The target is the flagellar protein FliL from Candidatus Paracaedibacteraceae, or possibly one domain of it: MFFSFILQNVVAESEKKSETSTLSVETYWEVPALIIPVVKGDQVYAYVRILVQVMTKDTTSIYAYKVYYPLIQDRFFRDIYGALCDQWLPGKEPNQNTIEKRLQRVLDNLVGPDKLAVYIVNFYFYKPEKKN

The starting design is a 67-residue minibinder: MSISKAPLILIKRLDKEGLKKLREKLENKNADEFIEVLKEMGFDVEDDKEEAEIAAEAMKQYAKYMQ

Modelled complex:
Amino acid sequence: MFFSFILQNVVAESEKKSETSTLSVETYWEVPALIIPVVKGDQVYAYVRILVQVMTKDTTSIYAYKVYYPLIQDRFFRDIYGALCDQWLPGKEPNQNTIEKRLQRVLDNLVGPDKLAVYIVNFYFYKPEKKN
Amino acid sequence: MSISKAPLILIKRLDKEGLKKLREKLENKNADEFIEVLKEMGFDVEDDKEEAEIAAEAMKQYAKYMQ
Repeated sequence: MFFSFILQNVVAESEKKSETSTLSVETYWEVPALIIPVVKGDQVYAYVRILVQVMTKDTTSIYAYKVYYPLIQDRFFRDIYGALCDQWLPGKEPNQNTIEKRLQRVLDNLVGPDKLAVYIVNFYFYKPEKKN
Repeated sequence: MSISKAPLILIKRLDKEGLKKLREKLENKNADEFIEVLKEMGFDVEDDKEEAEIAAEAMKQYAKYMQ
């Protein structure tokens, strides 16, 4: 992320006050990737890999929320695991926008609305190959 | 066999305390060690190392967060 000009759109807009050195880690938190099994009955149908960024909705440093990081990771995993297990149908992959809205709701419940925003950076399904 | 069944079998046999113990065991193991457990259970996963690595990480996270 911080090694390439390719990511400048997100960083440049959030760090307009400082030049290219302007990758402010304090503006967002890149959550360690969530890798979640999609379980139906006795079988895992897929693994979902979700990479998200969490950022403040105002000018507050994201580090002000550091004590919440483990709780956010826990609640993200639990909520998406439950949703995927309940709502996933073969041949109908989950809508990324729907997942993002669920994650936003998790944040709002934890710290209140208007504090933190979440954005999915990468969203991928691994469908395990079945062998007899 | 798909490695998808091995994590599910472990989960179905474990209560909350068992999941905690599983998480502790997996924290000290890499994907190759997890694959060896699957082979002991009669699964051949040698051709699907990438799949085994993904499943191992998924199981580590599951054990961490679903306790």

The site on FliL combines strand residues, including L34, I35, P37, V44, Y47 and Y126, with a helical face bearing Q73, D74, F77, R78 and Y81 and a loop containing D42. The binder meets it mainly with its first and fourth helices. Every structure and outcome here is a computed prediction, and none has been checked by measurement. Each round mutates the best design so far, the incumbent, and is judged against it.

Round 1 is M1->N, at the tip of the binder, where the methionine has no lasting contact with FliL. The modelled interface is essentially unchanged, and the incumbent stays. Asparagine finds no partner either, and although binder I9 now touches target D42, that brings no evident benefit.

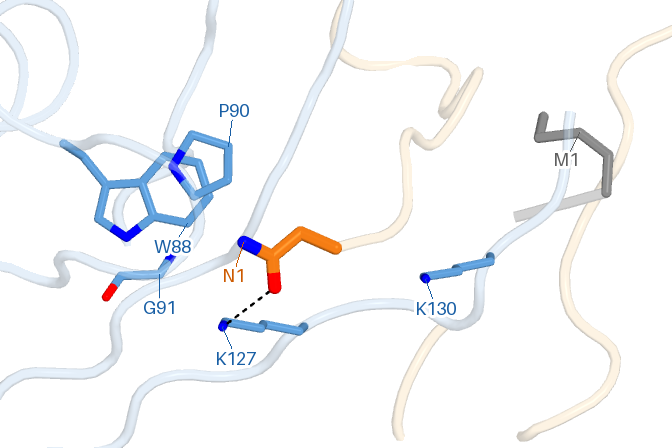
M1->N with the old binder laid onto the new pose, showing the old side chain in gray, the new one in orange, and target residues including W88, P90 and K130 in blue. These views use one predicted model apiece and draw its polar contacts as dashes; the discussion ignores those that don't recur across predictions.

Round 2 tries Q61->N in the fourth helix. This glutamine hydrogen-bonds to the backbone of target A33 and I35 while lying against L34, I35 and F77. The variant underperforms in silico and is dropped. It has no reliable pose to inspect, but asparagine is one methylene shorter and may struggle to reach both backbone partners.

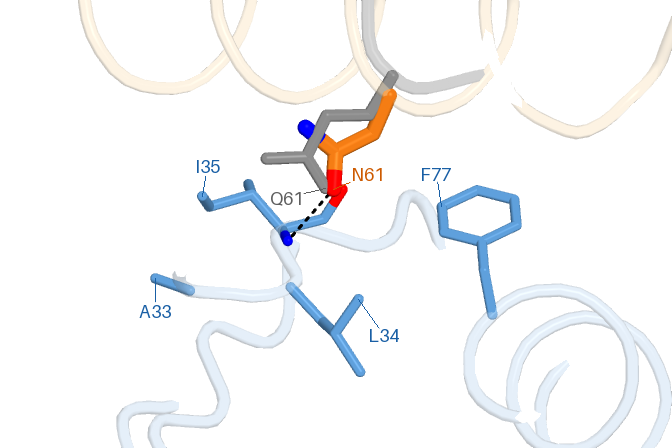
Q61->N beside target A33, L34, I35 and F77.

Round 3 pairs K21->E/M59->L, in the second and fourth helices, where neither residue steadily touches FliL. The modelled interface improves, and both mutations pass into a new incumbent. The new side chains also stay off the target, though binder L8 gains contact with target V39. An indirect effect on the binder's fold or charge is plausible, but neither mutation can be credited alone.

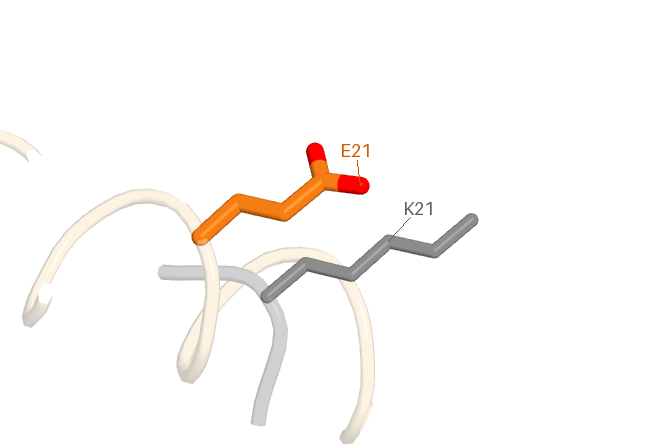
K21->E, with no target residue near enough to draw.

In round 4, Y62->R replaces a fourth-helix tyrosine that rests on target F77 and Y81. The modelled interaction gets much weaker, and the tyrosine is kept. The variant cannot be placed with confidence. A flexible, charged arginine is probably a poor substitute for a ring against these aromatic residues.

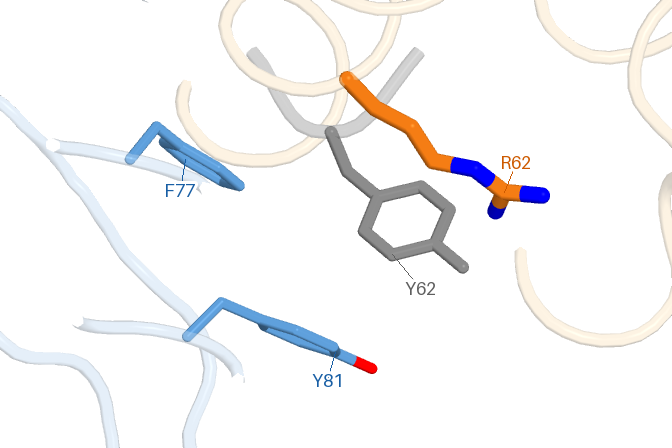
Y62->R laid onto the earlier design's pose, with target F77 and Y81.

Round 5 makes E50->Y, at a fourth-helix glutamate that only grazes target Y126. This design underperforms badly in silico and is discarded. With no dependable pose, the cause is unclear: the ring may be too bulky here, or the negative charge may matter more than the light contact suggests.

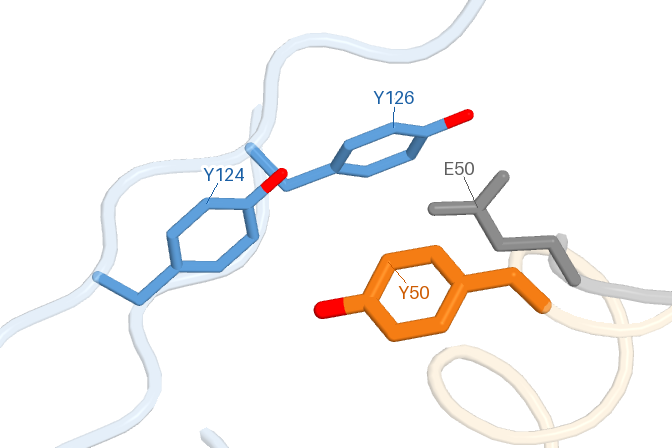
E50->Y near target Y124 and Y126.

Round 6 tests Q61->V, at the glutamine that bonds to the backbone of target A33 and I35. The modelled interface deteriorates sharply, so the incumbent stands. No convincing pose emerges. Valine's side chain cannot form hydrogen bonds, and its short, branched shape suits a helix less well, either of which could contribute.

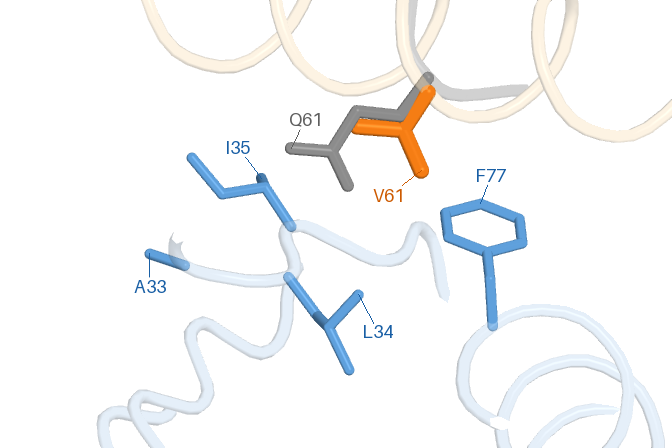
Q61->V laid onto the earlier design's pose, with target A33, L34, I35 and F77.

Round 7 brings A55->P to the middle of the fourth helix, where alanine just brushes target Y47. The modelled interaction is far weaker, and the mutation is rejected. The pose is uncertain, but proline lacks the backbone NH that a helix needs and probably distorts the binder's main contact surface.

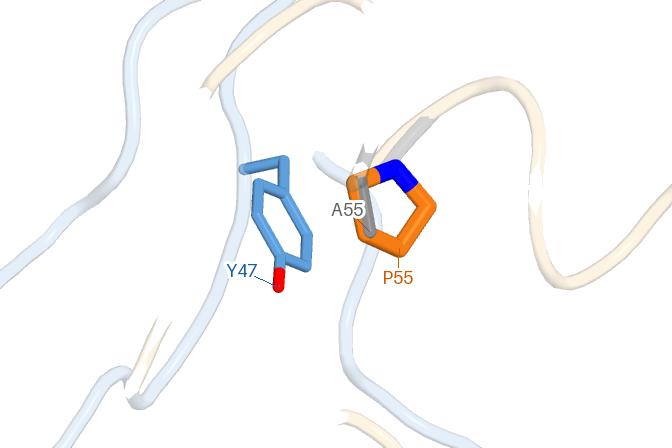
A55->P next to target Y47.

Round 8 combines A58->I/Y65->Q in the same helix. A58 sits against target I35 and Y47, while Y65 covers Q73, D74 and F77 and hydrogen-bonds through its backbone to R78. In silico the pair underperforms by a wide margin, and neither is retained. There is no trustworthy pose. Isoleucine may overfill a tight space and glutamine gives up a broad ring, but the two effects cannot be separated.

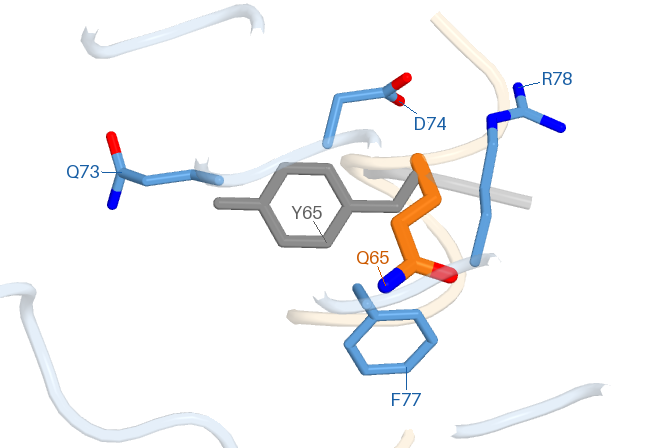
Y65->Q laid onto the earlier design's pose, with target Q73, D74, F77 and R78.

Round 9 moves to the first helix with L8->A. The leucine touches target V39, D42, Q43 and V44. The modelled interface improves greatly, making this the incumbent. Alanine keeps only the Q43 contact, but binder S4 gains a backbone-to-backbone hydrogen bond with target V44, binder I11 reaches target P37, and binder A55 settles on target Y47. Leucine was probably propping the helix away from FliL. A residue can touch many neighbors and still obstruct a better fit.

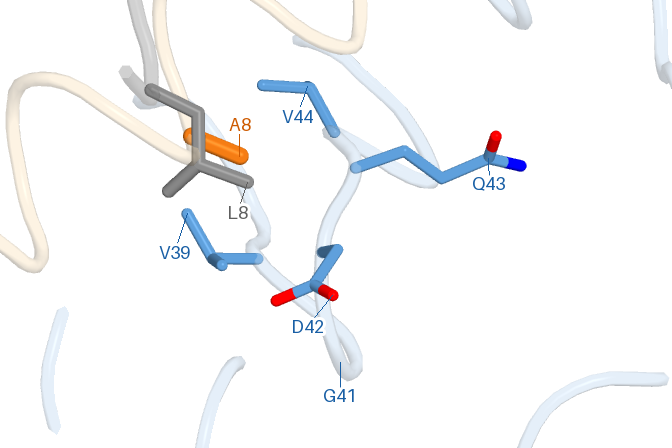
L8->A facing target V39, D42, Q43 and V44.

Round 10, Y65->F, removes the hydroxyl from the ring that lies on target Q73, D74 and F77. The modelled interaction holds level, and the incumbent keeps its tyrosine. Phenylalanine preserves that packing and the backbone bond to target R78, and binder Q67 adds its own backbone bond to R78. The hydroxyl appears dispensable.

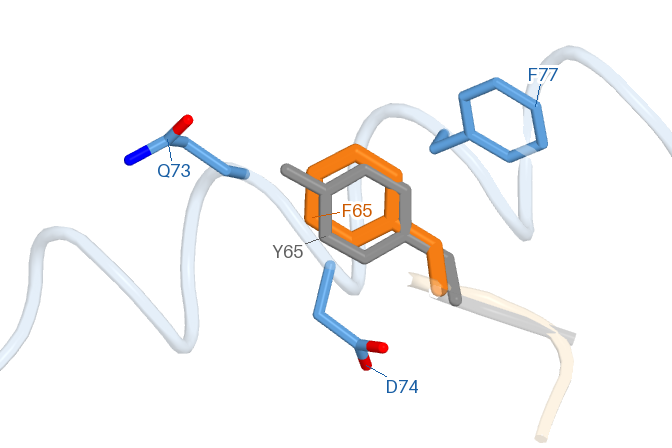
Y65->F against target Q73, D74 and F77.

Round 11 makes K29->E/M66->F. K29 is a loop residue with no steady target contact, whereas M66, just beyond the fourth helix, nestles against target F77, R78 and Y81. The variant underperforms in silico and is set aside. Phenylalanine touches the same residues and E29 stays off the target, so the contacts do not explain the loss. Either the stiffer ring or the charge reversal could be responsible.

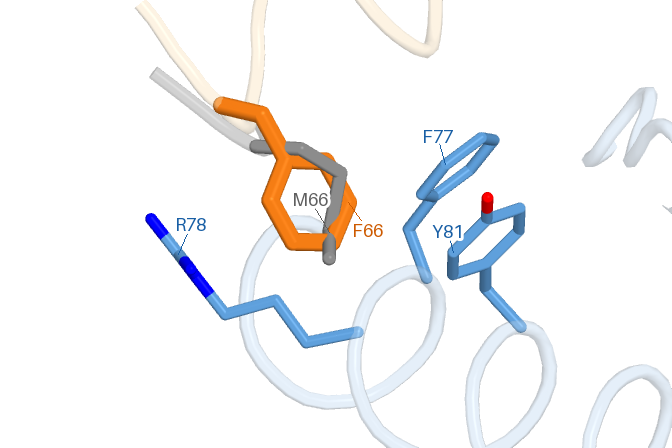
M66->F among target F77, R78 and Y81.

Round 12 joins I54->F/Q61->N in the fourth helix. I54 contacts target I35, Y47 and Y126, and Q61 still bonds to the backbone of target A33 and I35. The modelled interface comes out about the same, and neither mutation is adopted. F54 trades I35 for target Y124, while N61 retains the I35 bond and F77 contact but loses A33 and L34. Binder Y65 picks up L34, and binder S4 and I11 lose target P128 and P37. Gains and losses may cancel. Asparagine is tolerated here, unlike in round 2, but the incumbent has also changed since then, so F54 is not necessarily the reason.

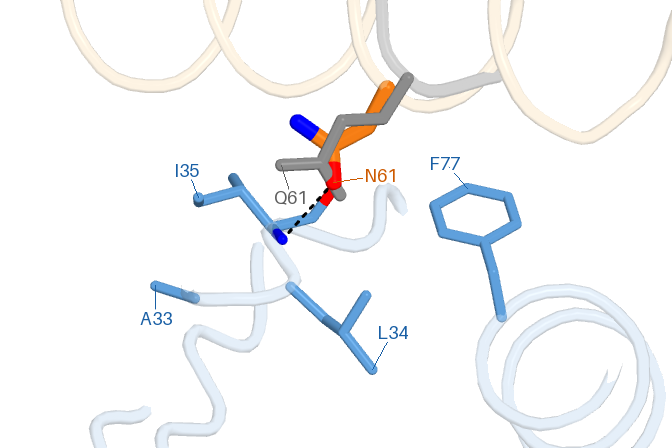
Q61->N, from the paired variant, with target A33, L34, I35 and F77.

Round 13 tries Y65->K, replacing the ring on target Q73, D74 and F77. The modelled interaction gets weaker, so tyrosine remains. Lysine forms a salt bridge with D74 and keeps the F77 contact and the backbone bond to R78, but loses Q73, while binder I11 leaves target P37. Given the result with phenylalanine, a broad ring seems more useful here than an exposed charge pair.

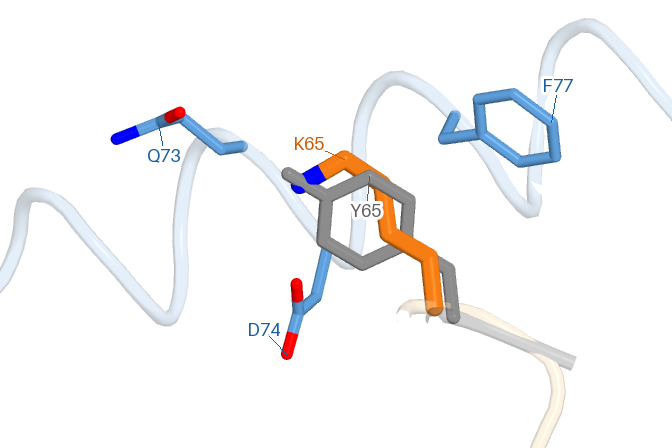
Y65->K beside target Q73, D74 and F77.

In round 14, I11->K changes the first-helix isoleucine that rests on target P37. The modelled interface deteriorates severely, and the incumbent is retained. Lysine finds no stable partner and the binder shifts, pulling its E50 off target Y126 and its Y62 off target F77. A charge at this nonpolar contact probably unsettles the seating of the whole binder.

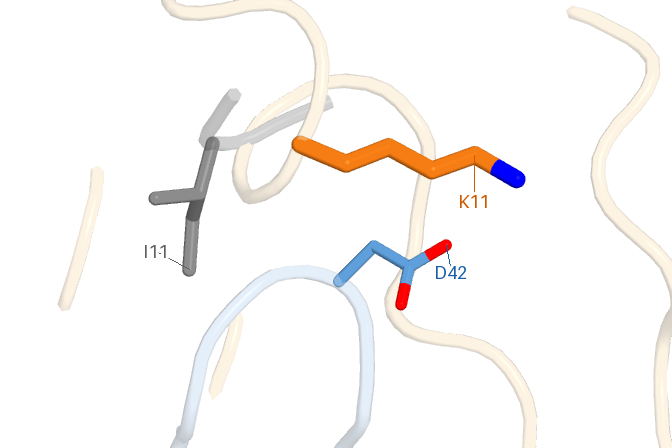
I11->K with the old binder laid onto the new pose, near target D42.

Round 15 is Q61->Y, in place of the amide that bonds to the backbone of target A33 and I35. The design underperforms heavily in silico and goes no further. Tyrosine packs against A33, L34, I35 and F77 and still bonds to A33, but the I35 bond is gone. Together with the asparagine and valine results, this suggests that the position needs a slim amide able to reach the I35 backbone.

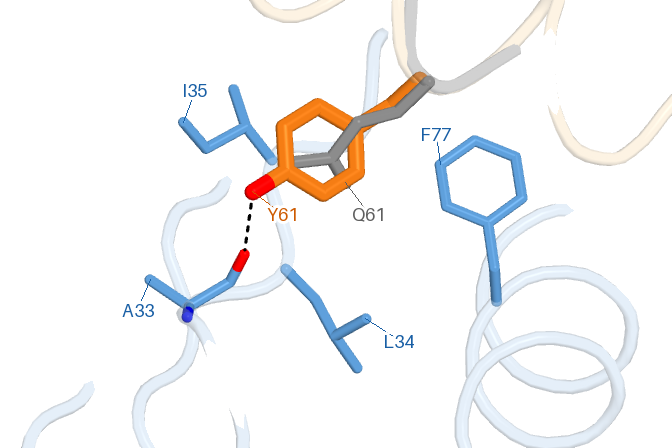
Q61->Y against target A33, L34, I35 and F77.

Round 16 introduces P7->F in the first helix, where proline makes only glancing contact with target V44 and Y47. The modelled interaction gets much stronger, and the variant becomes the incumbent. Phenylalanine packs against target P37, V44 and Y47. Binder S4 exchanges its backbone bond with V44 for packing and a hydrogen bond with Y47, binder I11 moves from P37 to target V39, and binder A58 loses contact with P37. The ring likely fills a hydrophobic hollow that proline left open, and removing proline may also help the helix.

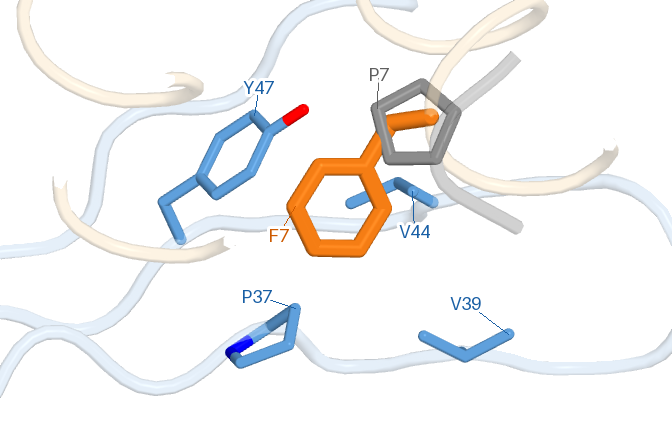
P7->F among target P37, V39, V44 and Y47.

Round 17 combines F7->Y/E57->M. F7 lies on target P37, V44 and Y47, and E57, in the fourth helix, leans on target I35. The modelled interface deteriorates greatly, and both mutations are dropped. The new residues touch the same partners, so the contacts offer no explanation. Burying a hydroxyl at position 7 could be costly, as could losing the charge at 57, but this round cannot tell them apart.

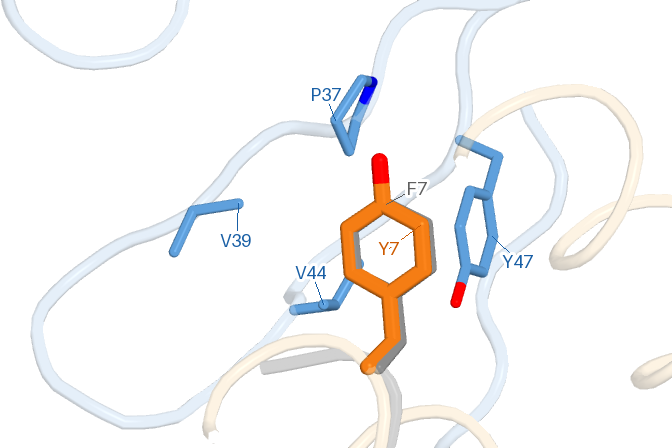
F7->Y among target P37, V39, V44 and Y47.

Round 18, E51->K, reverses the charge of a fourth-helix residue that rests on target Y126. The variant underperforms in silico, and glutamate stays. Lysine contacts target P128 instead, while binder S4 loses its packing against target Y47 and P128. The longer, positive side chain may displace the start of the first helix.

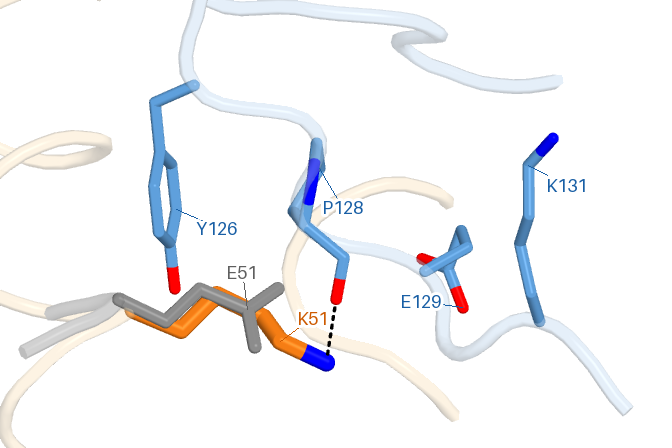
E51->K near target Y126, P128, E129 and K131.

Round 19 makes E57->D, shortening the acidic side chain that touches target I35. The modelled interaction is little changed, and the incumbent stands. Aspartate still reaches I35, and binder A58 regains contact with target P37. This position seems to accept either acid.

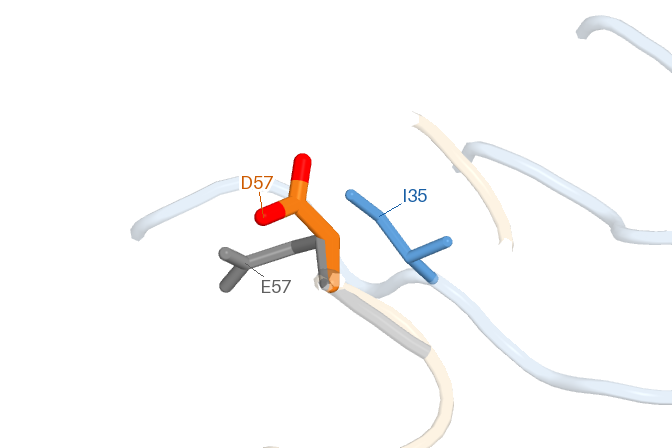
E57->D beside target I35.

The best design overall is the one from round 16, which carries P7->F/L8->A/K21->E/M59->L. It far outperforms the starting design in silico, and its interface is predicted with confidence.

Its sequence is: MSISKAFAILIKRLDKEGLKELREKLENKNADEFIEVLKEMGFDVEDDKEEAEIAAEALKQYAKYMQ

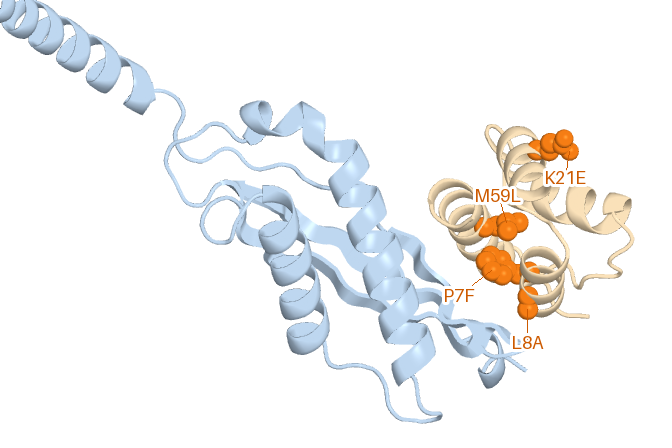
The final complex, with the target in pale blue, the binder in pale orange, and side chains that differ from the start as orange spheres.

Against FliL, the predictions favor a first helix that sits close to the target. That means a small residue at binder position 8, facing target D42 and Q43, and phenylalanine at 7 to cover target P37, V44 and Y47. A nonpolar side chain at binder position 11 meets target V39, and binder S4 supplies a hydrogen bond to target Y47.

Along the fourth helix, the predictions favor keeping glutamine at binder position 61, where it bonds to the backbone of target A33 and I35. Binder I54, A55 and A58 form a nonpolar face against target I35 and Y47. Aromatic rings at binder positions 62 and 65, followed by M66, cover the target helix around F77 and Y81, with tyrosine or phenylalanine serving equally at 65. The glutamates at binder positions 50 and 51 are best kept beside target Y126, and either acid works at 57.

The models argue against leucine's bulk at binder position 8, tyrosine at 50, valine or tyrosine at 61, proline within the fourth helix, and positive charges at 11, 51, 62 or 65. On this target, they favor close-fitting nonpolar surfaces and a well-placed amide over simply adding contacts or a salt bridge.